Shaping a Nanobody Against a GNAT Domain Protein

A glutamate on a helix, lying beside a patch of nonpolar side chains, marks the site considered here. The target is an acetyltransferase (GNAT) domain-containing protein from Bacteroidota, and the binder is a nanobody. All structures and binding outcomes below come from computational prediction, not from measurement.

Target sequence: MSLTIQQVPLEIIWQVRQEVMYPEHTIEQVKLEDDALGRHLGLFAAGELRSVISLFQQGDSLQFRKFATLLPHQGKGFGKHLLQEVFAQAKADGLATIWCNARTAAAPLYQQFGMVPIGETWQQHGHQFVKMQVTL

Starting nanobody: QVQLQESGGGLVQPGGSLRLSCAASGFTSRFGMLRWYRQAPGEEREFVAFIYSIGGFTNYADSVKGRFTISRDNGKNTLYLQMNSLKPEDTAVYFCVASRLSRGESWGQGTQVTVSS

Co-folded model of the target and the binder:
């Protein structure tokens, strides 16, 4: 099975966010203010989209947001593969840090990549969050 | 209540071409994703190509890249698959599928493509 990663148009990115993360929201409500400045990637398996991620670089720091795997394909390692490639490319680019605002339920995955919690947790929309970061 | 009707299948010699059509009726403006799948005898369904309704973003299975082209006619609610340089391995029933990205799939009945000398 071939796995490829390529940039994905924002219209598809927004649809994934709505279907996977925010099914009660409109397309307008899932857009991020800085989406036009971001780099939006998708992992494809045998030509079909499996996972997406949005990347926002500021200097030597890379934030990832809205990391999601399409519902029928969750639990099959597609998300982890996409994140592995994001980390590999960031290291190759000489970036200093990668960070995200993580739901605490996702922390074990990010810890496998060396990310650690920074600061205190907070609540938002029924979920607990913590900033997680790694120095590359 | 989306209804999909494929047409254009048939018998063709290796190296030949066919153009499949899929007419959609019902609430077609709700589709984000239009796809072709195929199923050869005794095999699982296989992805062929998709086109996203906004912006025309496309992608293909490796086995058909460079030979097949997916397209749509916005004015006629019709999805197309142009198949060139056909091989015996392309023999299958071809299905048109409409959905959101991962939800709400509607499948056509399929059209047979047979590539044989």

Residues are numbered sequentially along each chain, not by an antibody convention. In the starting model, the binder's third variable loop, CDR3, gathers around that glutamate, target E19, while CDR2 covers target P9, E11, I12 and F44. Binder R35, Y37 and F47 meet target E48 on a strand. Each design is made from, and compared with, the parent sequence, meaning the best one so far. Changes always refer to the binder.

1. L101I changes a CDR3 leucine that packs against target I12, Q15 and V16 and forms a backbone hydrogen bond to E19. The change is predicted to improve binding and enters the parent sequence. I101 keeps these contacts and adds packing on target E19, while binder S102 gains contact with target L70. Isoleucine branches closer to the backbone, a shape that probably fits this helix better.

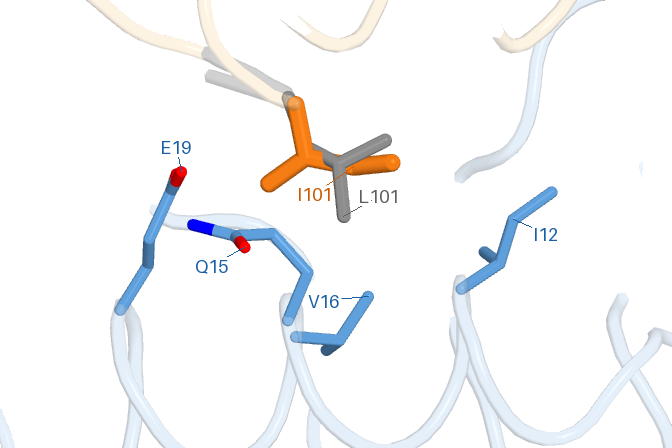
L101I beside target I12, Q15, V16 and E19, with the old side chain gray, the new one orange and target residues blue. Each close-up shows one of several predicted models, with close polar atoms joined by dashes; a bond that most other predictions lack is treated as absent in the text.

2. F50I/F57L/R100N/R103W alters CDR2 and CDR3. F50 rests on target F44, and F57 on target P9, I12 and F44. R100 hydrogen-bonds to target Q18 and forms a salt bridge with E19, while R103 grazes target E19 and L71. The combination is computed to be strongly unfavorable. No reliable binding arrangement emerges; lost aromatic surface and lost positive charge are both plausible causes.

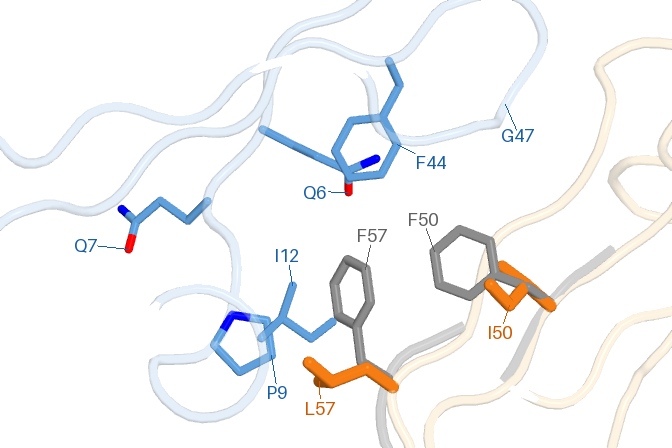
F57L and F50I overlaid on the parent's pose, with target Q6, Q7, P9, I12, F44 and G47.

3. S29I replaces a CDR1 serine that has no persistent contact with the target. It is predicted to impair binding severely. The nanobody can no longer be placed with confidence, which the contacts do not explain. An effect on loop shape is one possibility.

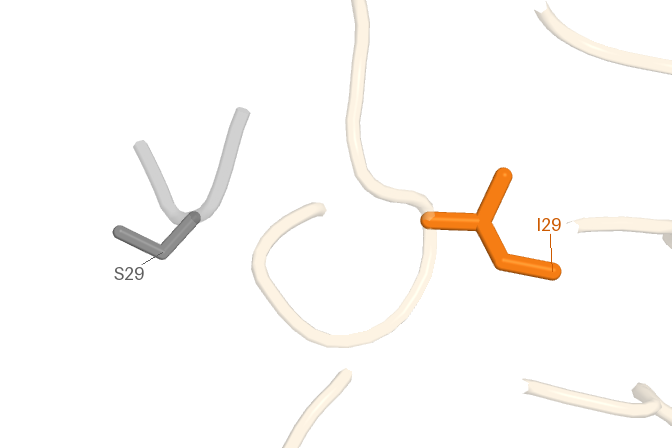
S29I overlaid on the parent's pose, with no target residue near enough to draw.

4. G32Y puts an aromatic ring on a CDR1 glycine that also lacks a steady target partner. The change is predicted to destabilize the complex greatly, and the binding orientation becomes uncertain. Glycine may be needed here for its small size or its unusual backbone freedom.

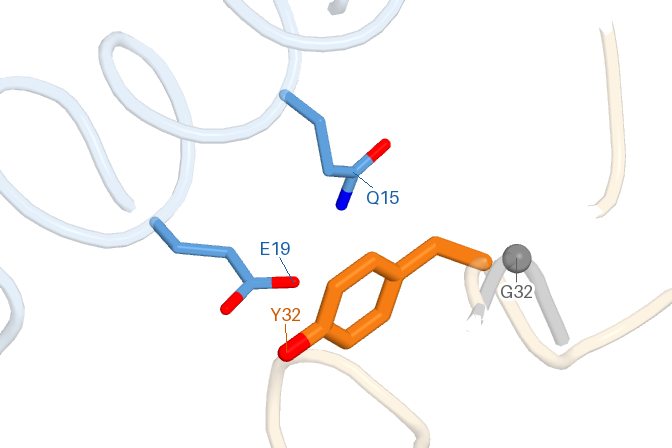
G32Y overlaid on the parent's pose, near target Q15 and E19.

5. I54P changes a CDR2 isoleucine that lies against target E11. It is computed to be favorable and is carried forward. P54 makes no steady target contact, and binder S102 loses its packing on target P72, so added contacts cannot account for the gain. Proline may hold the loop in a useful shape, or it may help to remove a nonpolar group from beside a charged one.

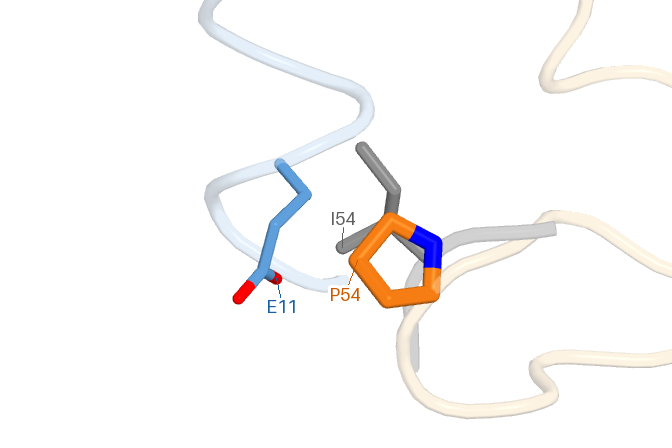
I54P beside target E11.

6. Y52V shortens a CDR2 residue whose ring packs on target E11 and I12. The change is predicted to impair binding sharply, leaving no dependable model of the complex. Because it is made alone, the result points directly to position 52. Valine is nonpolar, but it probably cannot span the surface that the ring covers.

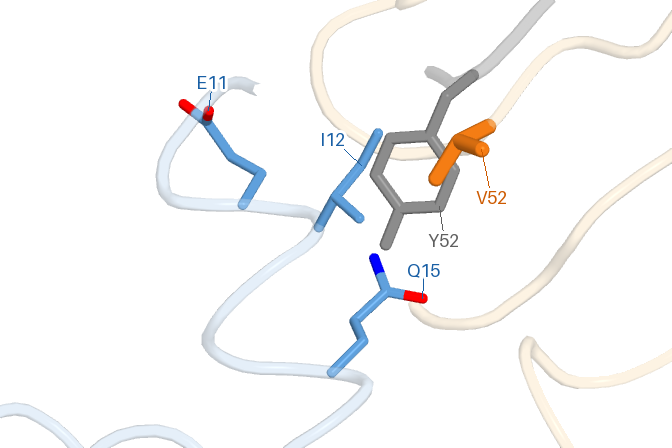
Y52V with target E11, I12 and Q15.

7. Y52W/N59T/I101M/S102L replaces Y52 and I101, both seated on the target helix, along with two polar residues. N59 hydrogen-bonds to the backbone of target G47, and S102 hydrogen-bonds to target E19 and touches L70. This design is computed to be highly unfavorable and has no well-defined placement. Leucine cannot supply serine's side-chain hydrogen bond, although any of the four changes could be responsible.

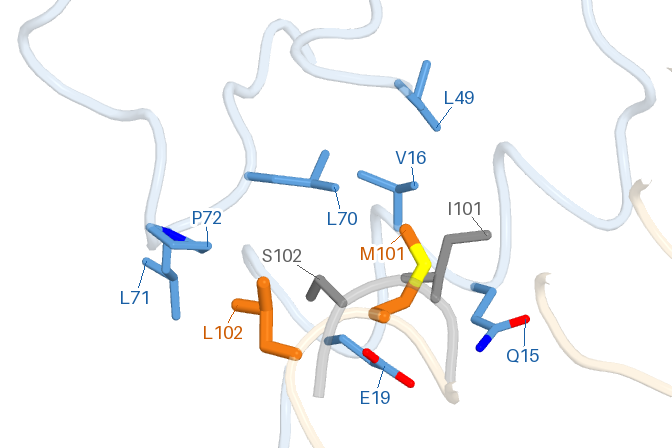
I101M and S102L with target Q15, V16, E19, L49, L70, L71 and P72.

8. M33N/S99G/R100K/G104P changes CDR1 and CDR3. Of the old residues, only R100 steadily engages the target, through its hydrogen bond to Q18 and salt bridge with E19. The set is predicted to stabilize the complex, and all four changes join the parent sequence. N33 now hydrogen-bonds to target Q15, K100 simply packs on target E19, and G99 and P104 make no lasting contact. Elsewhere, binder F50 shifts from target F44 to I12, binder N59 gains a hydrogen bond to target Q6 and packing on F44, and binder R35 loses its salt bridge with target E48. The new hydrogen bonds and an altered CDR3 backbone may outweigh the lost salt bridges, but no single change can be credited.

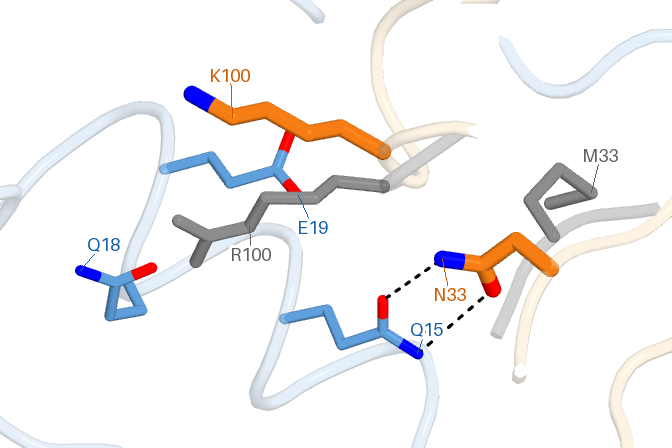
R100K and M33N with target Q15, Q18 and E19.

9. Y52Q/F57W/N59D/I101A alters the CDR2 residues that meet target Q6, P9, E11, I12, F44 and G47. It also trims I101, whose packing now extends from the helix to target L49. A large destabilization of the complex is predicted, with no trustworthy arrangement of the partners. Removing the ring at 52 and most of the side chain at 101 probably leaves target I12 poorly covered.

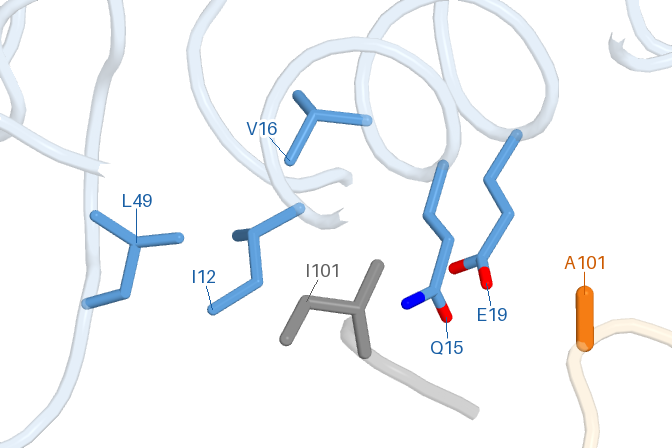
I101A overlaid on the parent's pose, with target I12, Q15, V16, E19 and L49.

10. S53N exchanges a CDR2 serine that makes no regular contact with the target. The change is computed to be essentially neutral, and the parent sequence stays. N53 finds no partner either, so either small polar residue seems acceptable.

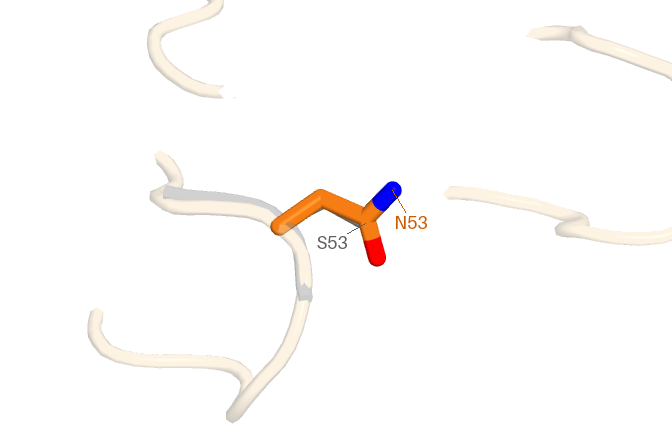
S53N, with no target residue near enough to draw.

11. L34M/Y52F/S53T/I101L makes four conservative changes. L34 and S53 have no steady target contacts, Y52 lies on target E11 and I12, and I101 spans the helix and target L49. The design is predicted to impair binding. F52 retains the ring's contacts, but L101 packs only on target Q15 and L70, while keeping its backbone bond to E19. Binder N33 loses its bond to target Q15, although binder F57 and S102 gain contact with target V8 and P72, respectively. A poorer fit of leucine would agree with design 1, but the other changes may contribute.

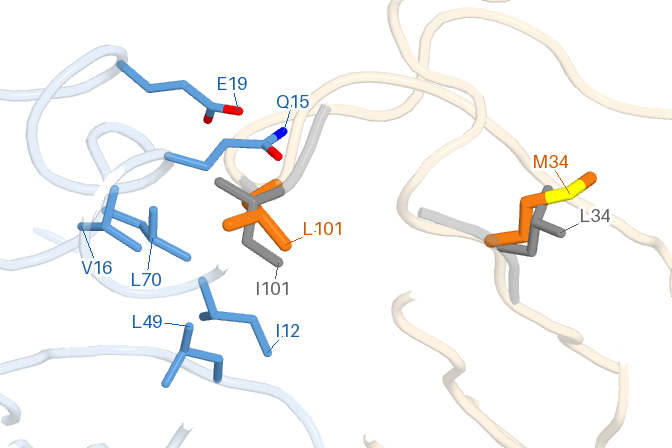
I101L and L34M with target I12, Q15, V16, E19, L49 and L70.

12. R30S removes a positive charge from a CDR1 position with no stable target partner. Predicted binding is about the same, and the change is not kept. S30 likewise makes no steady contact, suggesting that this charge matters little to the interface.

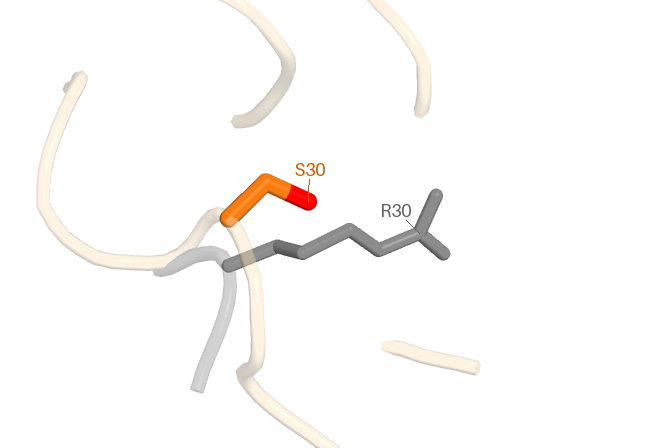
R30S, with no target residue within drawing range.

13. R103G removes a CDR3 side chain that only brushes target P72. The computed effect is negligible, so the parent sequence keeps its arginine. G103 has no steady contact, and binder S102 loses its packing on target L70. These peripheral contacts appear to contribute little.

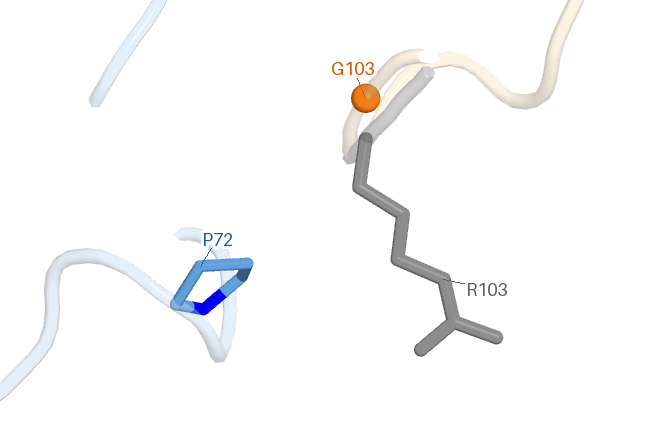
R103G near target P72.

14. F57W enlarges the CDR2 ring that covers target P9, I12 and F44. The complex is predicted to be about as stable as before, and F57 is retained. W57 contacts target P9 and F44 but not I12, and binder I101 loses contact with target L49. The position seems to accept a larger aromatic group, so F57W alone is unlikely to explain design 9.

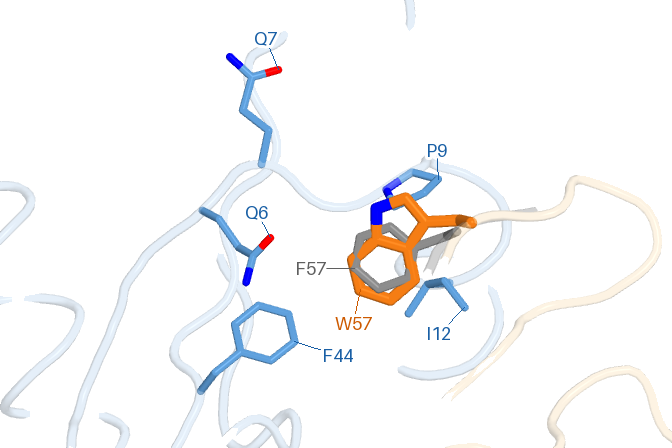
F57W with target Q6, Q7, P9, I12 and F44.

15. I101Y puts a ring in place of the isoleucine packed against target I12, Q15, V16, E19 and L49. The change is computed to be strongly unfavorable. Y101 keeps the backbone hydrogen bond and most of the packing, trading target E19 for L70, while binder N59 loses its bond to target Q6. These modest differences hardly explain so large an effect. Tyrosine may touch similar residues yet be too bulky to let the nanobody seat properly.

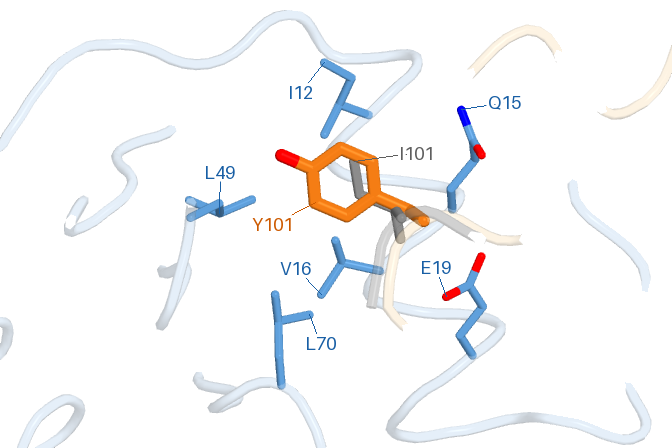
I101Y with target I12, Q15, V16, E19, L49 and L70.

16. F57Y/N59H/S102D/R103I changes both CDR2 and CDR3. F57 and N59 share target F44, with N59 also bonding to target Q6 and G47; S102 bonds to target E19, and R103 skims target P72. The design is predicted to impair binding greatly, and its position on the target is unresolved. Repulsion between binder D102 and target E19 is a reasonable suspect, though it is not tested alone.

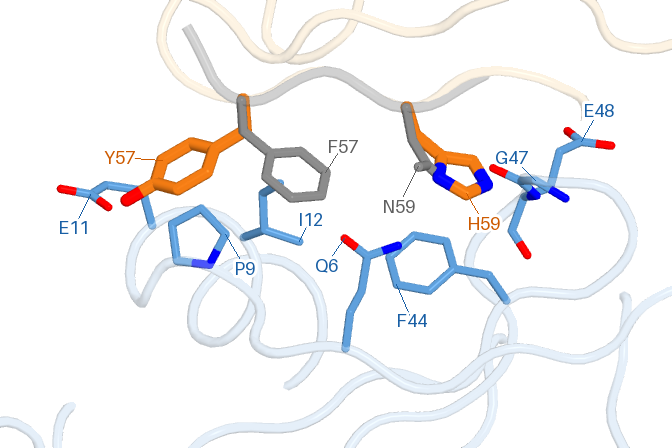
F57Y and N59H overlaid on the parent's pose, with target Q6, P9, E11, I12, F44, G47 and E48.

17. Y52R/F57D/N59I/I101N puts charged or polar groups at three positions that pack on target I12, and removes the amide that bonds to target Q6 and G47. These changes are predicted to destabilize the complex severely. No convincing interface forms, probably because polar groups now face nonpolar surface while isoleucine faces hydrogen-bonding partners.

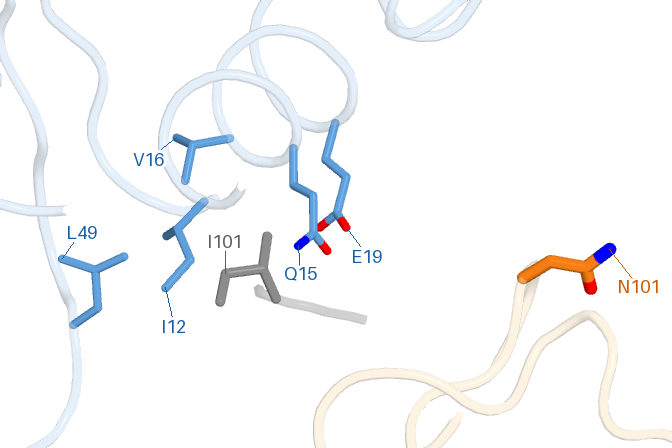
I101N overlaid on the parent's pose, with target I12, Q15, V16, E19 and L49.

18. Y52I/N59L/I101S/S102N replaces the helix-packing Y52 and I101, together with N59 and S102, which supply hydrogen bonds to target Q6, G47 and E19. The result is computed to be very unfavorable, with no secure placement of the nanobody. Packing and hydrogen bonding probably suffer together, and their shares cannot be separated.

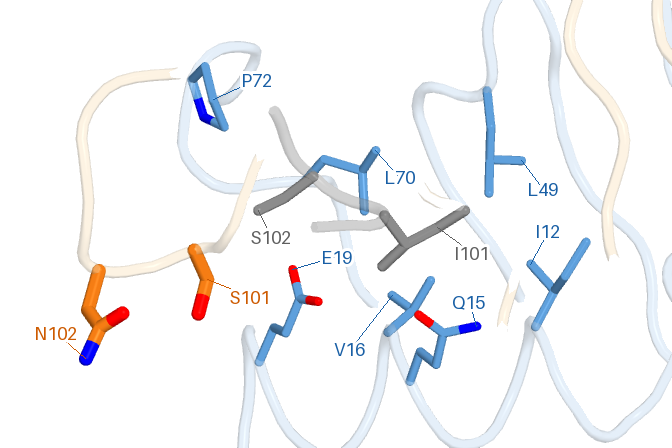
I101S and S102N overlaid on the parent's pose, with target I12, Q15, V16, E19, L49, L70 and P72.

The best sequence overall is design 8, which carries M33N/I54P/S99G/R100K/L101I/G104P and is predicted to bind far better than the starting nanobody.

Final sequence: QVQLQESGGGLVQPGGSLRLSCAASGFTSRFGNLRWYRQAPGEEREFVAFIYSPGGFTNYADSVKGRFTISRDNGKNTLYLQMNSLKPEDTAVYFCVAGKISRPESWGQGTQVTVSS

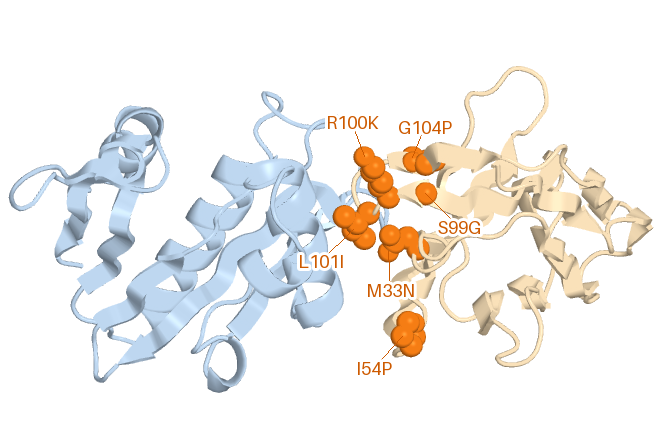
The whole final complex, with the target pale blue, the binder pale orange and side chains that differ from the start as orange spheres.

The predictions favor a binder that covers the nonpolar surface around target I12 with closely fitting side chains. At binder position 101, isoleucine is preferred to leucine and strongly preferred to tyrosine. Position 52 appears to need an aromatic ring, with tyrosine the best supported, and position 57 accepts phenylalanine or tryptophan over target P9 and F44. Proline is favored over isoleucine at binder position 54, despite making no steady contact.

Around this core, the favored design uses hydrogen bonds: binder S102 and the backbone at 101 to target E19, binder N59 to target Q6 and G47, and binder N33 to target Q15. The evidence for N33, N59 and S102 comes only from combined changes, as does that for G99, K100 and P104. Binder Y37, F47 and D62 add framework contacts that are never varied.

The predictions argue against shrinking binder position 52 or placing bulky residues at 29, 32 or 101. Less directly, they discourage polar replacements in the nonpolar core and an acidic group facing target E19. Binder positions 30, 53 and 103 tolerate the single changes tried, with no predicted gain.